# Designing a nanobody against DsrE

The target is the archaeal sulfur reduction protein DsrE, or possibly one domain of it. The site is a mostly helical surface where many acidic side chains surround a hydrophobic patch.

Target sequence: MKGKEEYIAVVAKDVESQFEALRVALGAVLEEHKSDLYILNHELDFDYMKKICDDCPEEFEDNLEFLTDMRGHLYSNVKENEKYNFTTLSMDEIMKKLKEYNVVIPY

Starting nanobody (VHH): QVQLVETGGGLVQPGGSLRLSCTASGFDFAKYNMTWYRQAPGKQRELVAVIFRSRGRTNYTDSVRGRFTISRDNTKNMVYLQMNSLKPEDTAVYYCNVPFSDSWGQGTQVTVSS

Co-folded model of the target and the binder:
Amino acid sequence: MKGKEEYIAVVAKDVESQFEALRVALGAVLEEHKSDLYILNHELDFDYMKKICDDCPEEFEDNLEFLTDMRGHLYSNVKENEKYNFTTLSMDEIMKKLKEYNVVIPY
Amino acid sequence: QVQLVETGGGLVQPGGSLRLSCTASGFDFAKYNMTWYRQAPGKQRELVAVIFRSRGRTNYTDSVRGRFTISRDNTKNMVYLQMNSLKPEDTAVYYCNVPFSDSWGQGTQVTVSS
């Protein structure tokens, strides 16, 4: 269905999943979909990303920026993630918002 | 105030190459990611490639990955698109853009035809 925009949520539930979840959200944007990222129950862990690869923290920051450039949204139920420009929502609010997507991809 | 000027398009045969150039002004070029889009007749404008402002990391849509290369020169406020192994389906008007801008240049026509 070329030209049909999907509205996608990608959800990361732990530190081990956060890096790949954002890469999947960005991949959706590159294919002309709108994609939002949800980080649940954990703070972003850039030290963990450094263990994946030396440049992985910078890649993650680039991808966060580009997701928002392409009008994606960053949501979390963890207030500490506001320093990375996430909007904090309660779990009840998140569950309501997740019903609005065409596709929800859990990690 | 944002001004984007695309050049380098033309008519080429399948398998050929073209290099597109984009001159950007009206904003602090080095501080922003830059993109290429294309628009084929009767279709919506679609993203082709991005080059990030830091370190020059790049990403591409699957349809052009491995064939197209985006690059930038921050000293000249230019972004480029090297297009190799061109196919008829690459025929489109190509535009560069900065994500915050609703302003578009005239674009440059690329036509791939045998």

Every structure and every verdict on binding here comes from computation, with no experimental measurement behind it. Numbering runs sequentially along each chain rather than following an antibody scheme.

The target's hydrophobic patch includes L26, L30, F66 and M70, and its acidic residues include D55, E58, E59, D62, E65 and D69. Below, residues belong to the binder unless marked as the target's. Each trial modifies the working design, the best so far, and is compared with it.

## Trial 1

Q: What happens when T35R/R55W is made in the starting nanobody?

A: The predicted effect is strongly negative, and no reliable pose emerges. In the starting design, T35 in CDR1 rests against target F66, while R55 in CDR2 forms a salt bridge with target E58. A long, charged arginine probably suits the aromatic contact poorly, and tryptophan cannot supply the charge pair.

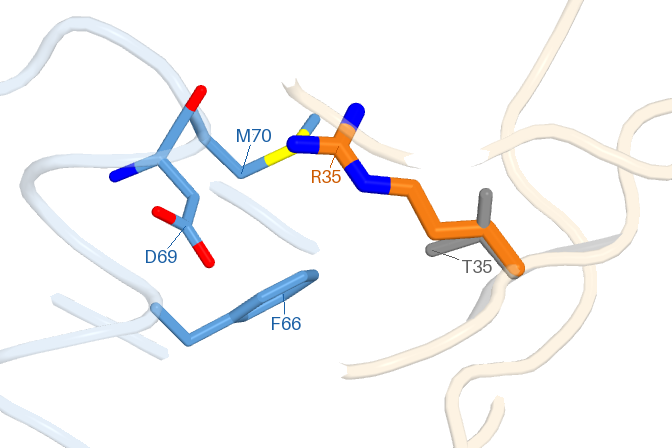
T35R is shown near target F66, D69 and M70 with the variant laid onto the earlier pose, the old side chain in gray, the new in orange and target residues in blue. Throughout, dashed lines are the polar contacts of just the one model drawn; only those that persist from model to model count as bonds in the text.

## Trial 2

Q: How does R57H/P99S compare with the working design?

A: It is far inferior by the score and cannot be placed with confidence. R57 in CDR2 lies against target E59 and pairs with target D62, and P99 in CDR3 touches target D69. Histidine is shorter and mostly neutral, while serine loosens a backbone that proline restrains. Either could be costly.

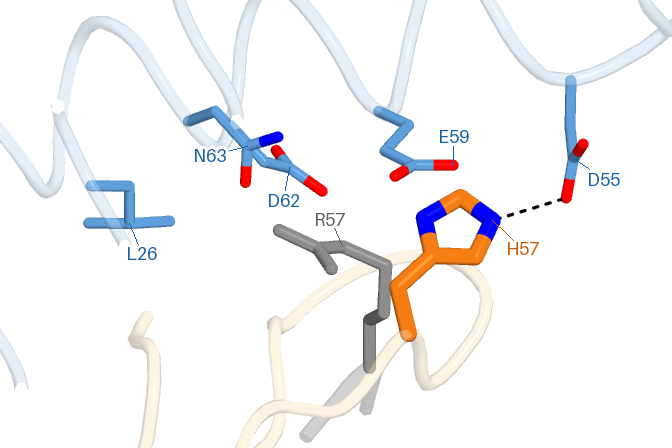
R57H is drawn with target L26, D55, E59, D62 and N63.

## Trial 3

Q: What does R55H/R57P do?

A: The predicted effect is again heavily negative, with the pose uncertain. The two CDR2 arginines normally form salt bridges with target E58 and D62. Removing both charges plausibly weakens attraction to this acidic surface, and proline may also distort the loop.

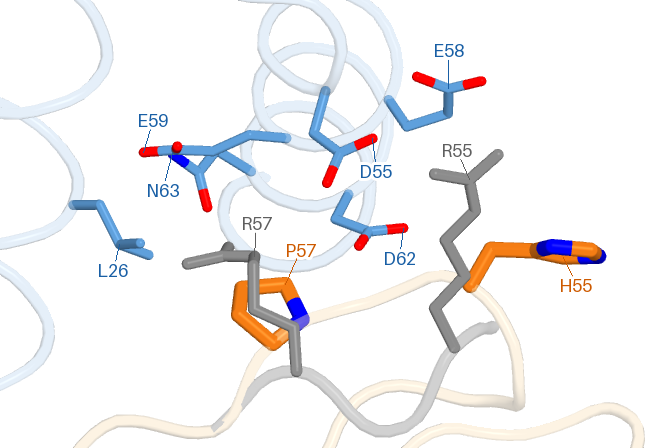
R55H/R57P is laid onto the earlier pose beside target L26, D55, E58, E59, D62 and N63.

## Trial 4

Q: How does R55K/P99Y fare?

A: This variant is inferior by the score. K55 keeps the salt bridge with target E58, and Y99 lies against target D69 as proline does. Elsewhere, N33 in CDR1 loses its hydrogen bond to target D69, and framework L47 leaves target F66. The bulky tyrosine may disturb the fit, or lysine may be an imperfect substitute for arginine.

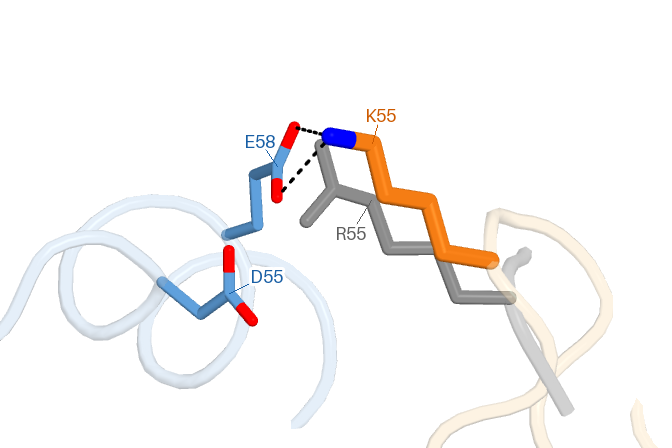
R55K appears with target D55 and E58.

## Trial 5

Q: What is the result of R53Y/R55Y?

A: The score marks it as far inferior, and no dependable pose is found. R53 and R55 in CDR2 ordinarily pair with target E65 and E58, respectively. Tyrosine can donate a hydrogen bond but carries no positive charge, so the loop probably loses two electrostatic anchors.

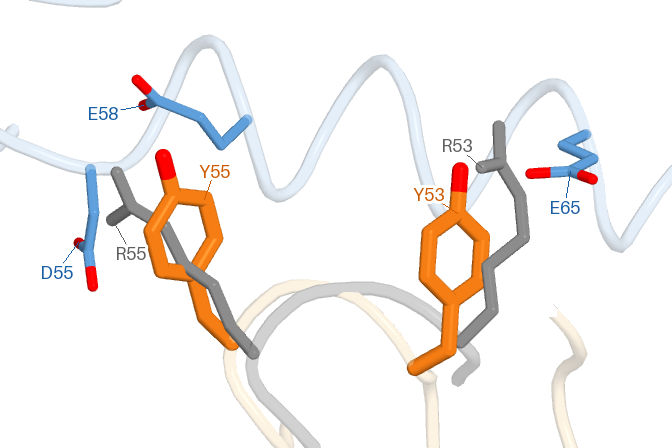
R53Y/R55Y is shown with target D55, E58 and E65.

## Trial 6

Q: And R53F/R55N, at the same positions?

A: A large negative effect is predicted, again without a trustworthy pose. Neither nonpolar phenylalanine nor short, neutral asparagine can reproduce the salt bridges to target E65 and E58. Two different neutral pairs faring so poorly suggests that charge matters in this loop.

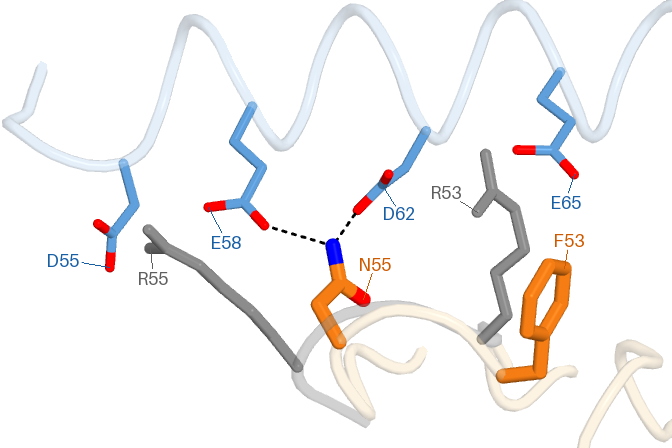
R53F/R55N is drawn beside target D55, E58, D62 and E65.

## Trial 7

Q: What follows from the CDR2 replacements F52L/R57T?

A: The predicted effect is negative, and the binder shifts on the target. L52 touches target D62 and F66, as phenylalanine does. T57 meets target F66 in place of arginine's contacts with target E59 and D62, and R55 picks up a salt bridge to target D62.

L47 and V50 now reach target M70, but L47 loses target L30 and F66, and T35 also loses target F66. The new hydrophobic contacts apparently do not repay what is given up.

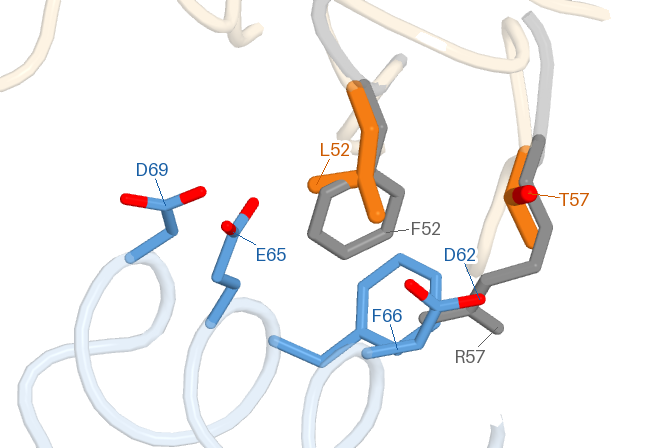
F52L/R57T is shown with target D62, E65, F66 and D69, the old binder laid onto the new pose.

## Trial 8

Q: Where does T35V/R53Y stand?

A: It is inferior by the score. Valine, similar in shape to threonine, keeps the contact with target F66, and L47 gains one with target M70. Y53, however, only grazes target E65, where arginine forms a salt bridge. That loss is the likelier cause, though the replacements are not tested separately.

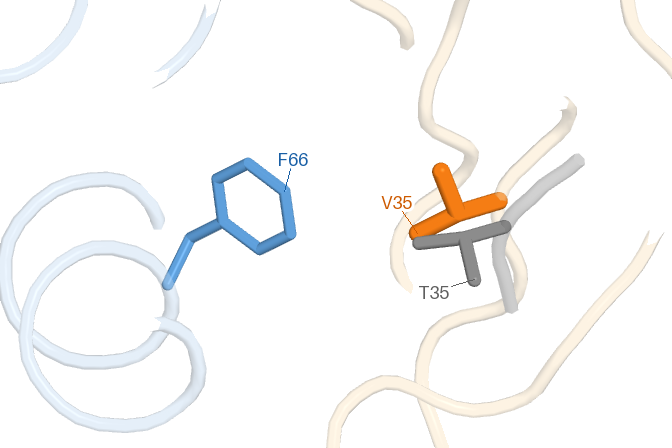
T35V appears beside target F66.

## Trial 9

Q: What does V50D/P99V bring?

A: Its predicted effect is sharply negative, leaving no credible pose. V50 in CDR2 normally sits against target F66. Aspartate would put a negative charge against that ring, on an already acidic surface. Valine at 99 may also alter how CDR3 meets target D69.

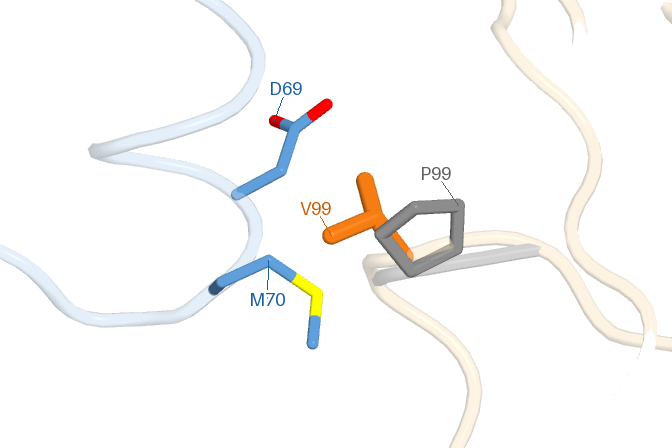
P99V is laid onto the earlier pose near target D69 and M70.

## Trial 10

Q: How does N33I/S54G perform?

A: By the score it is far inferior, and its placement is unresolved. N33 hydrogen-bonds to target D69, and S54 in CDR2 to target D62. Neither isoleucine nor glycine has a side-chain donor to offer these carboxylates, which may explain the decline.

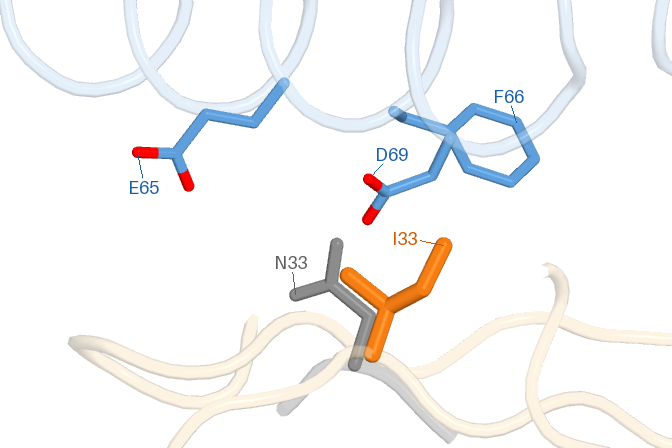
N33I is drawn with target E65, F66 and D69.

## Trial 11

Q: What comes of F52M/R55N?

A: The prediction is strongly negative, with no reliable pose. Flexible methionine replaces the flat ring that lies against target D62 and F66, and asparagine removes the charge facing target E58. Shape and charge complementarity may both suffer.

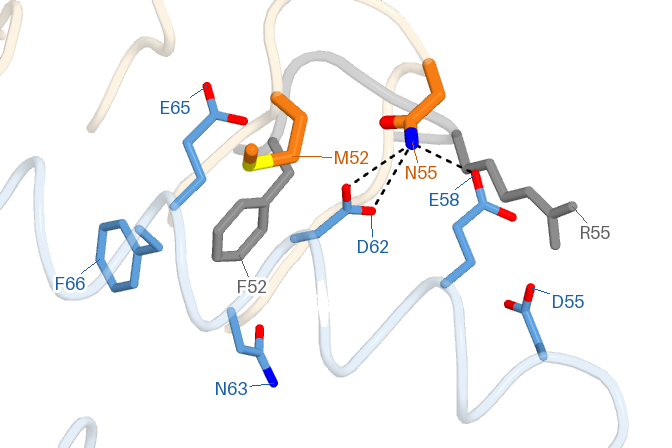
F52M/R55N is shown among target D55, E58, D62, N63, E65 and F66.

## Trial 12

Q: What is the effect of V50Q/R53Y?

A: The variant is far inferior by the score and lacks a convincing pose. Polar glutamine replaces the valine against target F66, and tyrosine removes the charge paired with target E65. R53Y also occurs in trial 8, with a smaller decline, which hints that position 50 prefers a compact hydrophobic side chain.

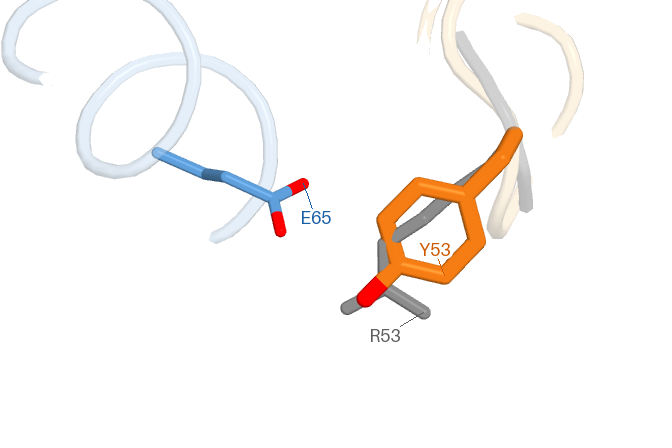
R53Y is laid onto the earlier pose beside target E65.

## Trial 13

Q: How does R53A/D102G turn out?

A: The predicted effect is large and negative, and the pose is uncertain. Alanine cannot pair with target E65 as arginine does. D102 in CDR3 has no consistent target contact, so suspicion falls on position 53, although glycine could change the shape of CDR3. The starting nanobody is still the working design.

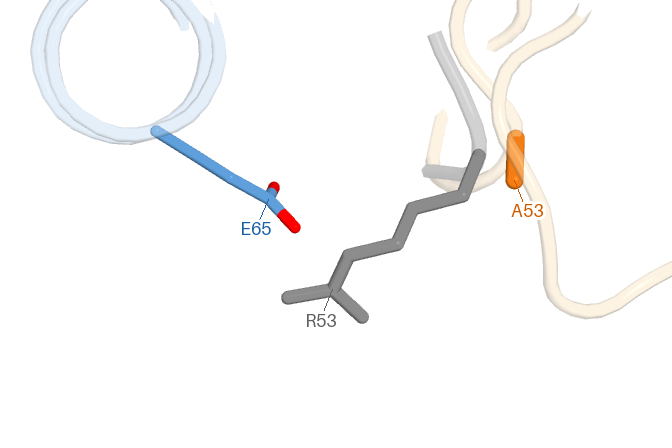
R53A appears with target E65.

## Trial 14

Q: What happens with N59L/F100G?

A: This variant is superior by the score. N59 in CDR2 touches only target L30, whereas L59 reaches both target L26 and L30, a plausible match of leucine to leucines. F100 in CDR3 has no consistent contact, and G100 only brushes target D69 and R71.

P99 gains target F66, while T35 and L47 lose it, and N33 loses its hydrogen bond to target D69. The leucine is the more obvious explanation, but glycine may help CDR3 settle. Both replacements enter the working design.

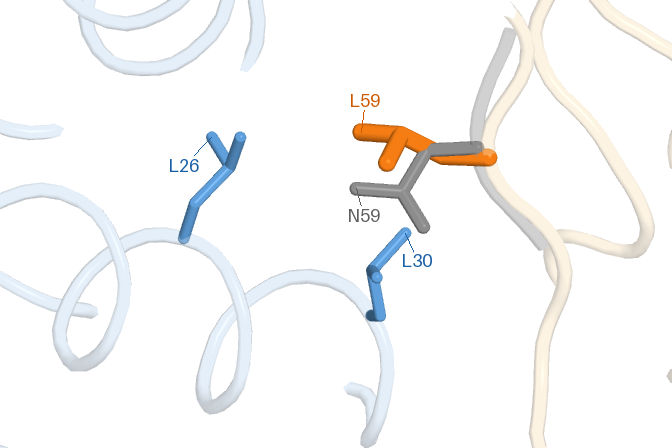
N59L is drawn with target L26 and L30.

## Trial 15

Q: What does F52M/R55G do to the updated working design?

A: The predicted effect is strongly negative. M52 retains the contacts with target D62 and F66. But R55 now forms salt bridges with both target E58 and D62, and G55 makes no lasting contact at all.

R57 trades a hydrogen bond to target N63 for contact with target D62, N33 regains its bond to target D69, and L59 reaches target F66. These gains seem unable to offset the missing arginine, though methionine may share the blame.

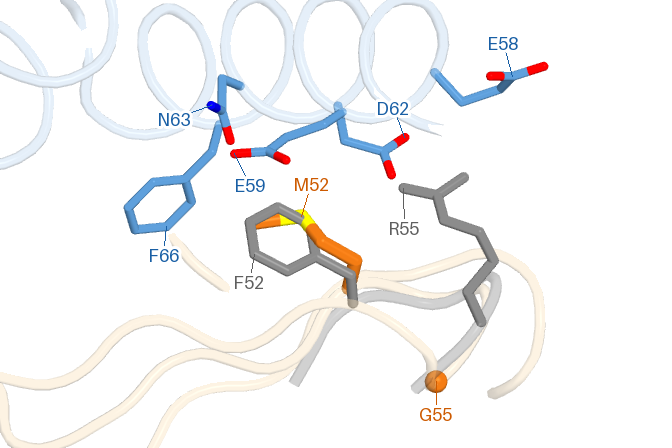
F52M/R55G is shown with target E58, E59, D62, N63 and F66.

## Trial 16

Q: How does R55K/R57H compare?

A: It is inferior by the score. K55 pairs with target D55 instead of target E58 and D62. H57 stays against target E59 but lacks arginine's hydrogen bond to target N63, while S54 gains contact with target E58. Charge alone may not suffice at 55, where arginine's broad tip can engage two carboxylates.

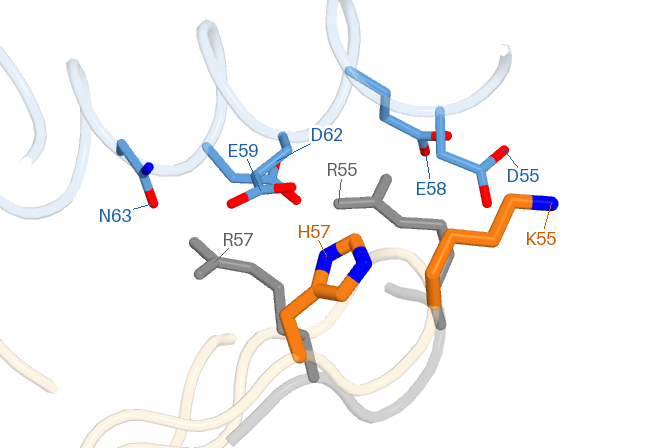
R55K/R57H appears with target D55, E58, E59, D62 and N63.

## Trial 17

Q: What is the outcome of R53K/R57K?

A: The predicted effect is positive. R53 pairs only with target E65, whereas K53 bridges target D62 and E65, and S54 adds a backbone hydrogen bond to target D62. K57 gives up the bond to target N63 and only skims target D55 and E59.

Both positions stay positively charged, and the added bonds to target D62 plausibly outweigh the loss at 57, though neither lysine is tested alone. Both are carried forward.

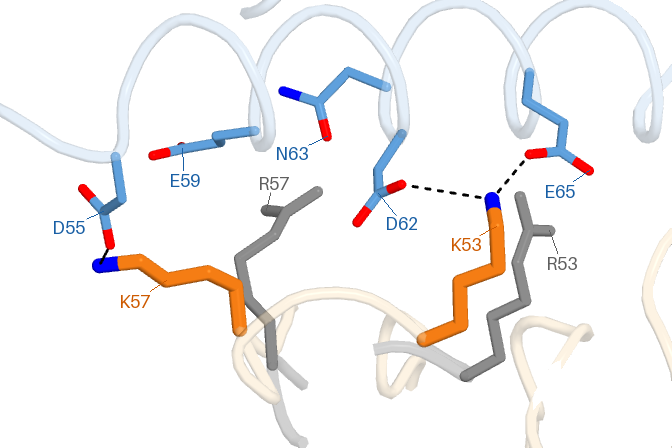
R53K/R57K is drawn with target D55, E59, D62, N63 and E65.

## What the target wants

The best design overall carries R53K/R57K/N59L/F100G. It is far superior to the start by the score, and its interface is predicted with confidence.

Final sequence: QVQLVETGGGLVQPGGSLRLSCTASGFDFAKYNMTWYRQAPGKQRELVAVIFKSRGKTLYTDSVRGRFTISRDNTKNMVYLQMNSLKPEDTAVYYCNVPGSDSWGQGTQVTVSS

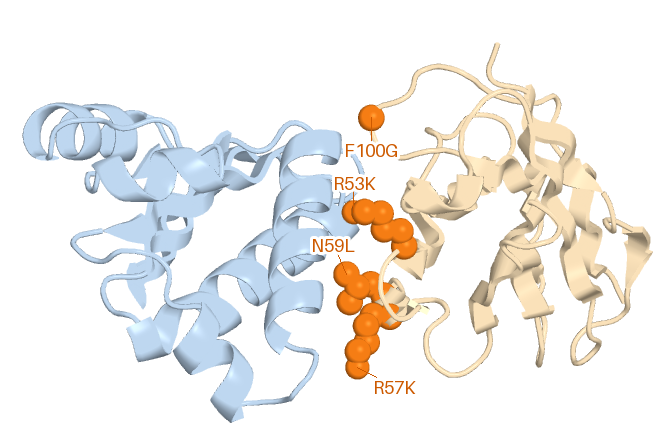
The whole final complex shows the target in pale blue, the binder in pale orange and the side chains that differ from the start as orange spheres.

The predictions favor a positively charged CDR2 facing the target's acidic residues. K53 pairs with target D62 and E65, R55 pairs with target E58, and small, polar S54 hydrogen-bonds to target D62. Every variant that replaces R55 scores lower, even with lysine. Position 57 also appears to prefer a positive charge, although its lysine makes little direct contact.

At the hydrophobic patch, they favor nonpolar partners: V50, aromatic F52 and P99 against target F66, L59 against target L26 and L30, and L47 against target L30. The framework adds a salt bridge from E46 to target K2 and a backbone hydrogen bond from L47 to target E32. The binder's own D62 remains near target E31, a like-charge pairing that no trial tests.

The predictions argue against neutral residues at 53, 55 and 57, polar or acidic ones at 50, and replacing F52 or P99. Because every trial changes two residues, these preferences are inferred from patterns across variants.